# Recognition of a NifU N-terminal domain protein by a nanobody

A protein surface that mixes nonpolar side chains, charges and exposed backbone poses a problem of compensation: a binder gains by covering the nonpolar groups, but must replace the water it strips from the polar ones. The surface here belongs to a NIF system FeS cluster assembly NifU N-terminal domain-containing protein from Alphaproteobacteria, and the binder is a 115-residue nanobody. All structures and outcomes are computed predictions, untested by experiment.

Target sequence: MQSIYQDQLLALARRVRDNSSLVLSAPSHVAEVNNPVCGDRVLSTIKLENNMIIAAHAEAKGCALCEAGAGLWLDIVVGQNISSLLSYHAALTSWLAGKDDTQISVRFPNGLDSFSPVRPIKNRHKCVTLAFSTADKFKRV

Starting nanobody: QLQLVESGGGLVQAGGSMRLSCAASRNIIDYIMGWHRQAPGKQRELVAKIDGSTPYYADSVKGRFTISRDNTKNTVYLQMNSLKVEDTAVYYCAAYGNYEERIYWGQGTQVTVSS

Co-folded model of the target and the binder:
């Protein structure tokens, strides 16, 4: 049971590592977010067309949870608008804090079960959510 | 230039099922493939997408719709079950080319769910 979650988290971390060399040539938005406590860093870029994200790129430097969170972001971002990313950030944060899956308003690909071991470890929640916090910076542009 | 052609739309009773197909003019293995829909007077919305073998579904269709792809036939499918009147829309096939930084659209196929 625990090893299945670890494998799924590692797959998400690989997702962002595989994407990191796919730098967009003409992004419409660029954001970098940092967790100053642990030194985690995520750089995200997106290209919009008619308020829809049509291409995305992410680089994550930090712990495996930071990389897995960025991988989760990559699975979601294409096809969304920026306001939807704000909703995903809020939903993920709430779910980590204890809300039931049935009480969150958005759907995550493959669910969030692989992150269940992180829920009781409150000081690790920011590692998971860091990539999703880029939506606040995209909104201000 | 990638061309996408949807088929399979039409009229269906509420509670019924329908399968949409999207034929691509060339290999789709490197694209994220998706279905969007646009109801009259509404903005086009993402319904489902598939990246490799990993699907995503909008909450409004979760548990009722299934996206799949057959890379050998360059085709993407949307199986729609338990259809509701609010599913009535024009459904568009989309391909997201991350390297091309571009989206390709089909012409759309009408799905009408009658009560």

Numbering is sequential along each chain and follows no antibody scheme. The binder's CDR2 loop faces target Arg15, Asp75 and Pro109, while CDR3 extends across target Ile54 to Ser25. Each mutant is made from, and compared with, the best design so far, called the template.

Mutant 1. E101Y replaces binder Glu101, which lies against target Leu24, hydrogen-bonds to the backbone and side chain of Ser25, and forms a salt bridge with Lys47. In the model, it appears to compromise binding severely. No reliable pose emerges, perhaps because a bulky phenol cannot reproduce the carboxylate's hydrogen bonds.

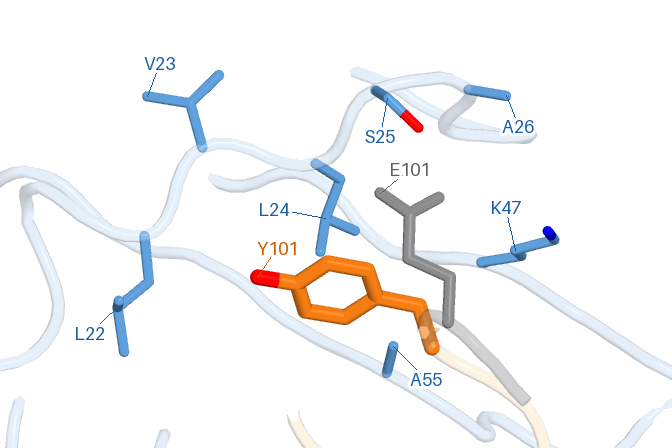
E101Y overlaid on the template pose, with the old side chain gray, the new one orange, and target residues including Ser25 and Lys47 blue. Here and below, any dashes link polar atoms that lie close in one sampled model; the text goes by what most predictions agree on, which may be fewer bonds.

Mutant 2. E101S shortens the same partner of target Ser25 and Lys47. Predicted binding drops sharply, and the binder's placement becomes uncertain. Serine is polar but probably too short, so bulk alone is unlikely to be the difficulty here.

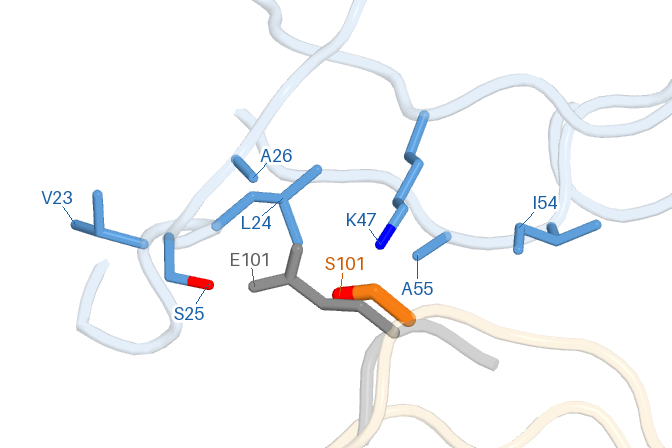
E101S overlaid on the template pose, beside target Ser25 and Lys47.

Mutant 3. Y96R alters a CDR3 tyrosine resting on target Ile54, Val78 and Gly79. With it in place, the binder is expected to bind far worse. The complex is poorly defined; a charged group presumably suits this nonpolar patch less than a ring does.

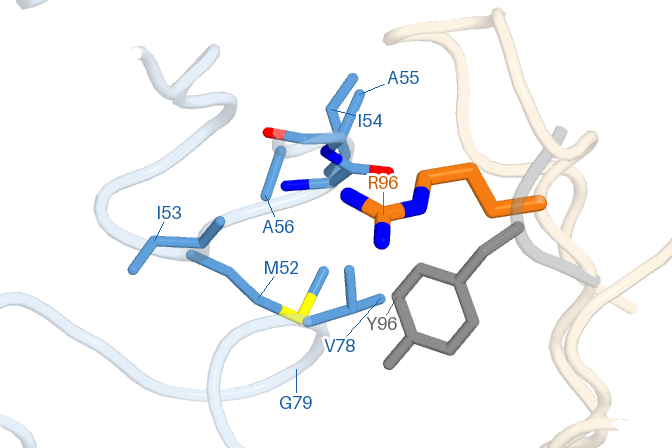
Y96R overlaid on the template pose, near target Ile54, Val78 and Gly79.

Mutant 4. K49W replaces the CDR2 lysine that hydrogen-bonds to the backbone of target Asp75, Ile76 and Val78. The mutation strongly disfavors modelled binding and leaves no dependable pose. An ammonium group can serve three carbonyls at the end of a helix, which indole, with one donor, probably cannot.

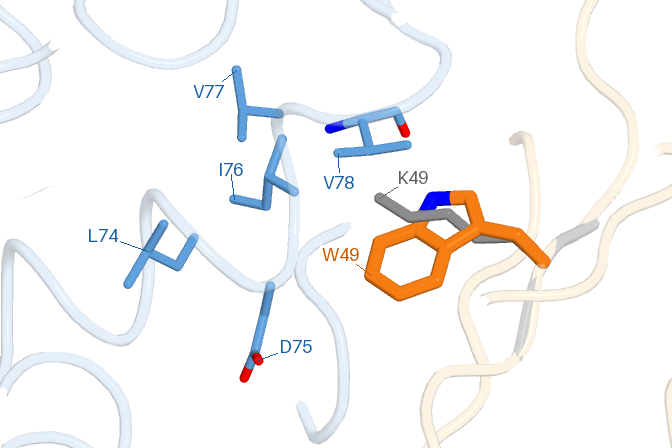
K49W overlaid on the template pose, with target Asp75, Ile76 and Val78.

Mutant 5. P55I changes a CDR2 proline that only grazes target Pro109. It greatly improves predicted binding and enters the template. Ile55 remains peripheral, but binder Thr54 gains contact with target Asp75, and binder Tyr96 with target Met52. Releasing proline's backbone constraint may let the binder settle more closely.

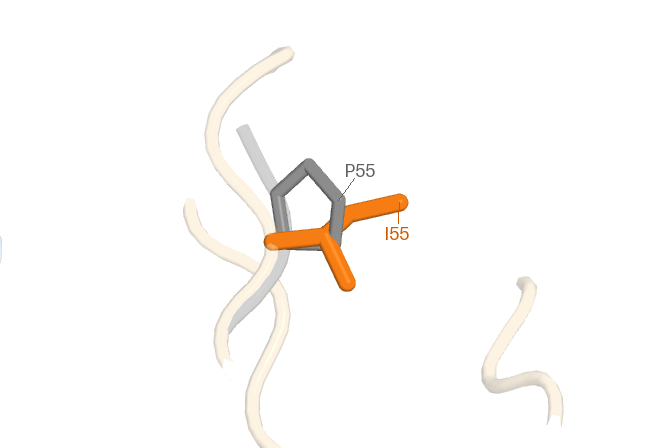
P55I, with no target residue near enough to draw.

Mutant 6. E101R reverses the charge of the glutamate, still bonded to target Ser25 and Lys47 and now also touching Ala55. Affinity is estimated to be far below the template's. No clear binding mode results, plausibly because arginine offers donors where an acceptor is needed.

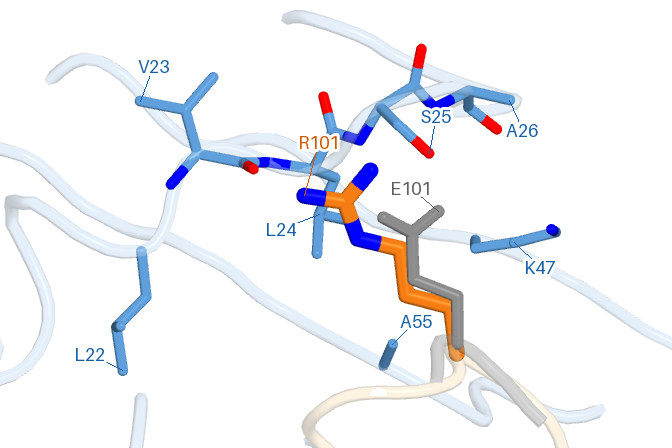
E101R overlaid on the template pose, near target Ser25, Lys47 and Ala55.

Mutant 7. T54I replaces a CDR2 threonine lying against target Asp75 and Pro109. It appears neutral in the prediction and is not retained. Isoleucine keeps both contacts, suggesting that the hydroxyl is dispensable.

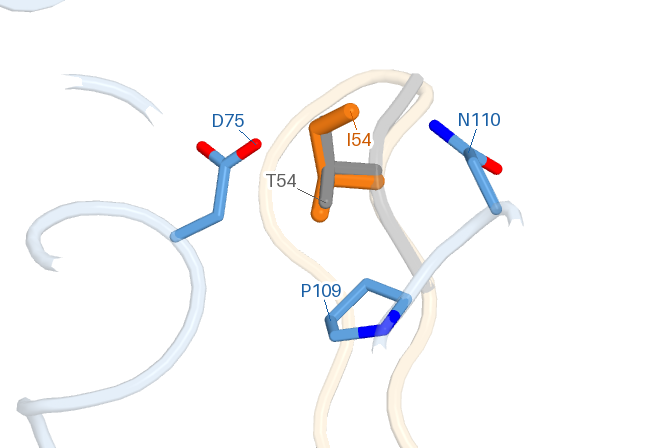
T54I beside target Asp75, Pro109 and Asn110.

Mutant 8. D51E/I103A lengthens a CDR2 acid that pairs with target Arg15 near the like-charged Asp75, and trims a CDR3 residue touching target Met52 and Ile54. Computed binding rises, and both mutations are kept. Glu51 has the same charged neighbors, while Ala103 retains only Ile54. The longer acid may form a better-shaped salt bridge, but neither mutation can be credited separately.

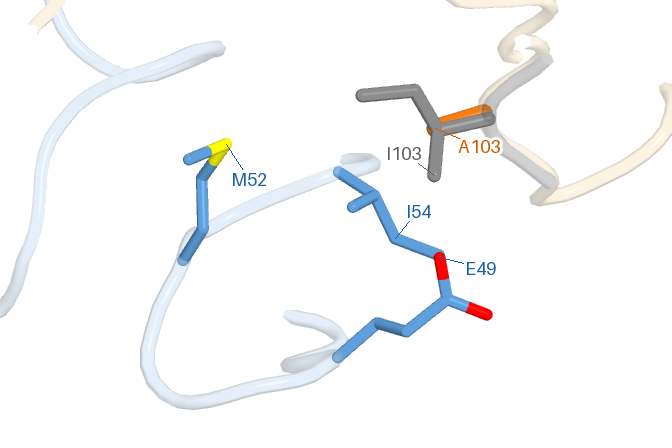
I103A with target Glu49, Met52 and Ile54.

Mutant 9. K49W, now in the updated template, again replaces the donor to the backbone of target Asp75, Ile76 and Val78. This binder is expected to bind much worse and has no well-defined pose. The intervening CDR2 changes apparently do not compensate for the lysine.

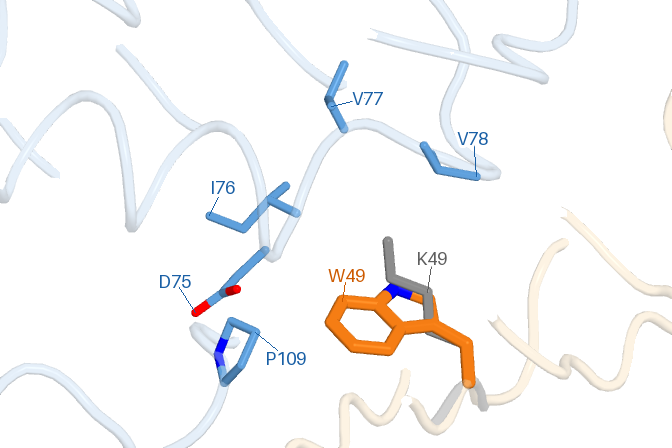
K49W overlaid on the template pose, near target Asp75, Val78 and Pro109.

Mutant 10. E101L puts a nonpolar residue of similar size in place of the glutamate bonded to target Ser25 and Lys47. This strongly disfavors predicted binding. Leucine merely brushes the site, although binder Tyr99 gains contact with target Leu22. As with tyrosine, serine and arginine, loss of the carboxylate's polar bonds is the likely cause.

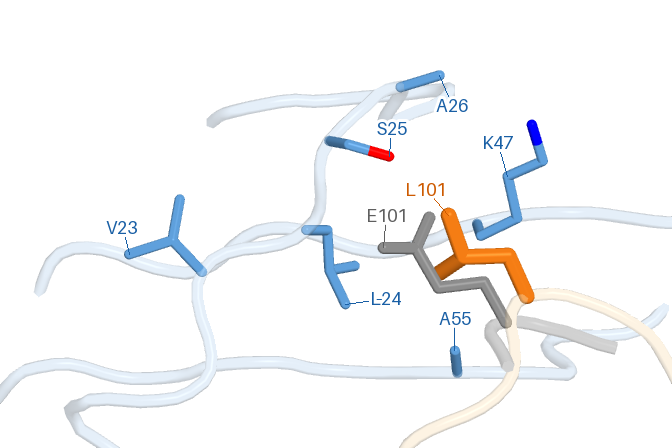
E101L among target Leu24, Ser25, Ala26 and Lys47.

Mutant 11. I55Y/R102Y changes two marginal binder residues, the first near target Pro109 and Asn110, the second near Ile54. The pair greatly weakens modelled binding. No trustworthy pose is obtained, and the original light contacts do not reveal which mutation is responsible.

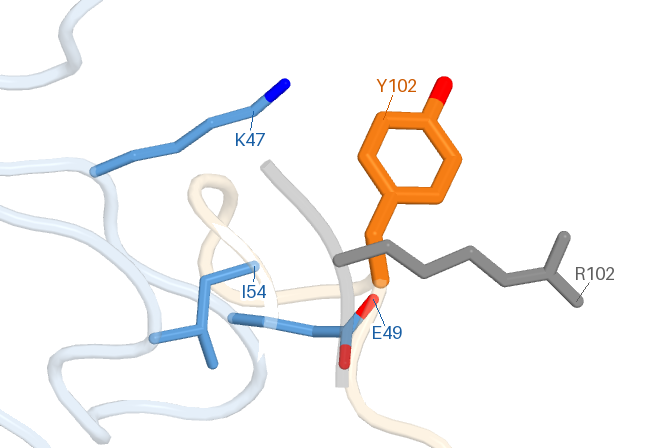
R102Y overlaid on the template pose, with target Lys47, Glu49 and Ile54.

Mutant 12. G97S adds a side chain at a CDR3 position with no persistent target contact. Estimated affinity exceeds that of the template, which this mutant replaces. Ser97 makes no lasting contact either, so any effect is probably indirect, perhaps through loop stiffening. Binder His36 now meets target Gly79, while binder Glu101 loses its salt bridge to Lys47, suggesting that the glutamate's hydrogen bonds matter more than its ion pair.

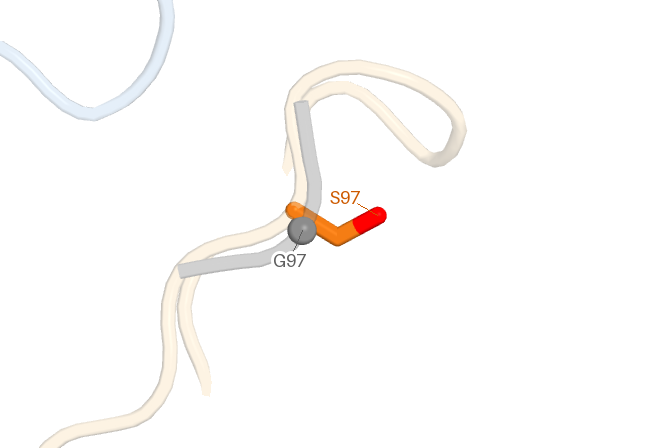
G97S, with no target residue within drawing range.

Mutant 13. Y57H exchanges a CDR2 ring that skims target Arg107. It appears neutral for computed binding, and the template stands. Histidine makes the same glancing contact, consistent with a minor role in recognition.

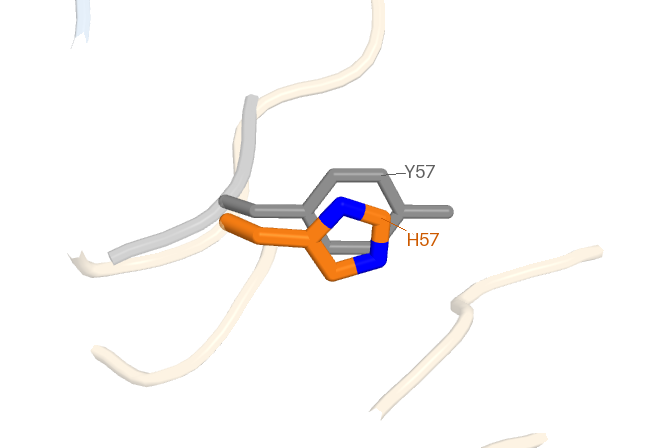
Y57H, with no target residue close enough to show.

Mutant 14. K49M substitutes an uncharged, flexible chain for the lysine bonded to target Asp75, Ile76 and Val78. Predicted binding drops steeply. Methionine rests on Val78 without the hydrogen bonds, and binder Thr54 and Asp59 lose their respective contacts with target Asp75 and Arg107. Taken with tryptophan, this implicates the missing ammonium group more than size.

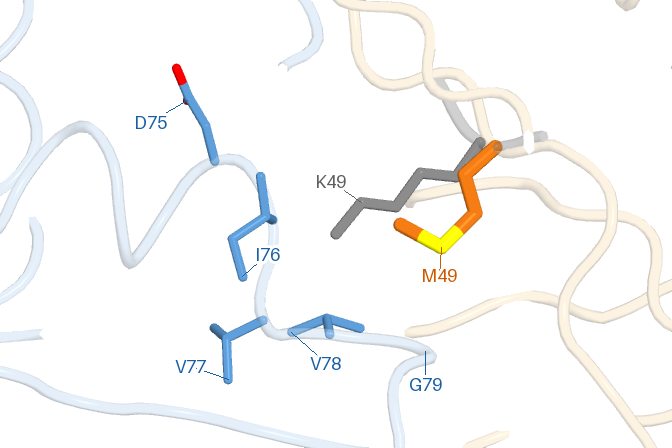
K49M facing target Asp75, Ile76 and Val78.

Mutant 15. T54A/Y57F trims the threonine touching target Asp75 and Pro109 and removes the hydroxyl from the tyrosine near Arg107. With both in place, the binder is predicted to bind worse, and neither is kept. Phe57 still grazes Arg107, but binder Ala54 and Tyr56 both lose contact with Pro109. That lost packing may be the cause, though the mutations are not tested apart.

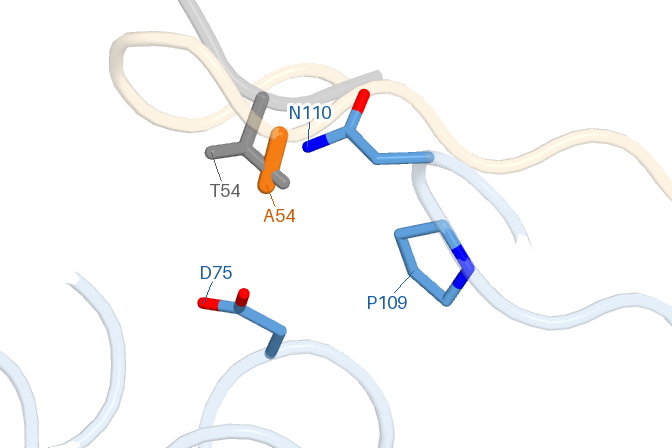
T54A beside target Asp75, Pro109 and Asn110.

Mutant 16. Y56L replaces a CDR2 tyrosine that hydrogen-bonds to target Gln80 and Tyr88 and leans on Pro109. The mutation favors modelled binding and is carried forward. Leucine fits against target Ile76 and Pro109, and binder Lys49 gains packing with Ile76. Nonpolar fit seems to outweigh hydrogen bonds that water could also supply.

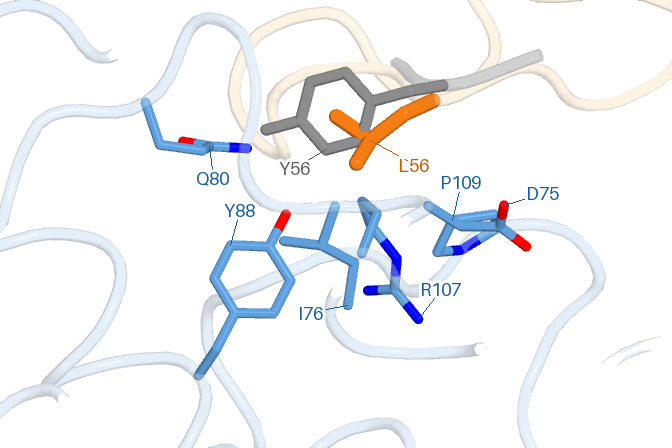
Y56L among target Ile76, Gln80, Tyr88 and Pro109.

Mutant 17. R102Q removes the charge from a CDR3 residue in faint contact with target Ile54. It has essentially no effect on predicted binding and is not adopted. Glutamine is equally peripheral, so the charge probably contributes little.

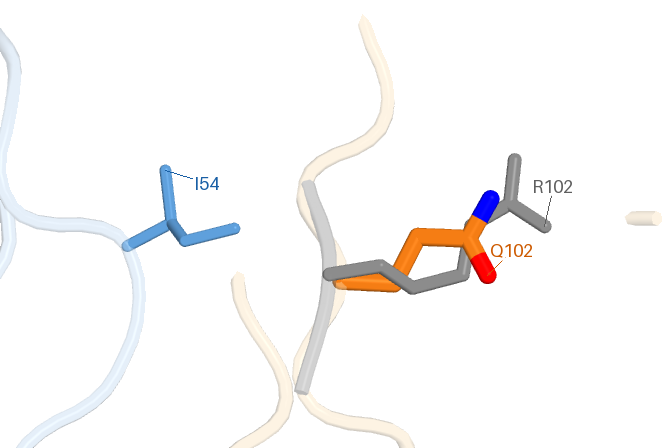
R102Q near target Ile54.

The best design overall is mutant 16, carrying D51E/P55I/Y56L/G97S/I103A. Its interface is confidently modelled, and its predicted binding is far better than that of the starting nanobody.

Final nanobody: QLQLVESGGGLVQAGGSMRLSCAASRNIIDYIMGWHRQAPGKQRELVAKIEGSTILYADSVKGRFTISRDNTKNTVYLQMNSLKVEDTAVYYCAAYSNYEERAYWGQGTQVTVSS

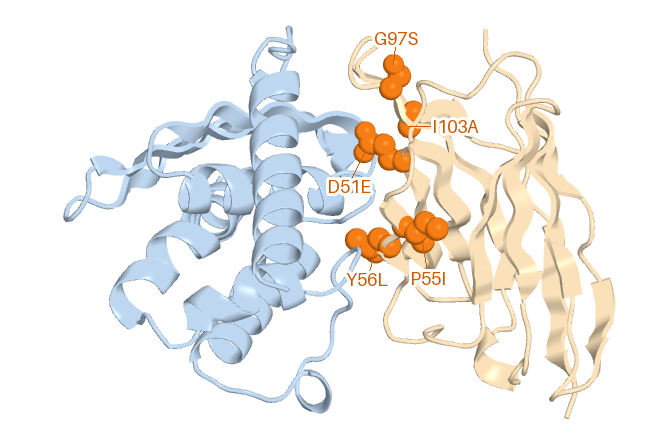
The final complex, with the target pale blue, the binder pale orange, and side chains that differ from the start as orange spheres.

For this target, the predictions favor two polar anchors flanking a nonpolar patch. Binder Lys49 donates hydrogen bonds to the backbone of target Asp75, Ile76 and Val78, and binder Glu101 accepts them from target Ser25 and Ala26. Between them, the ring of binder Tyr96 covers target Met52, Ile54, Val78 and Gly79.

Around this core, the favored binder has leucine at 56 against target Ile76 and Pro109, a branched residue at 54, and an acid at 51 facing target Arg15. It also has isoleucine over proline at 55 and serine over glycine at 97, although neither makes much contact. The changes to avoid are replacing either anchor, even with a residue of similar size, putting arginine at 96, and making the paired mutations I55Y/R102Y or T54A/Y57F.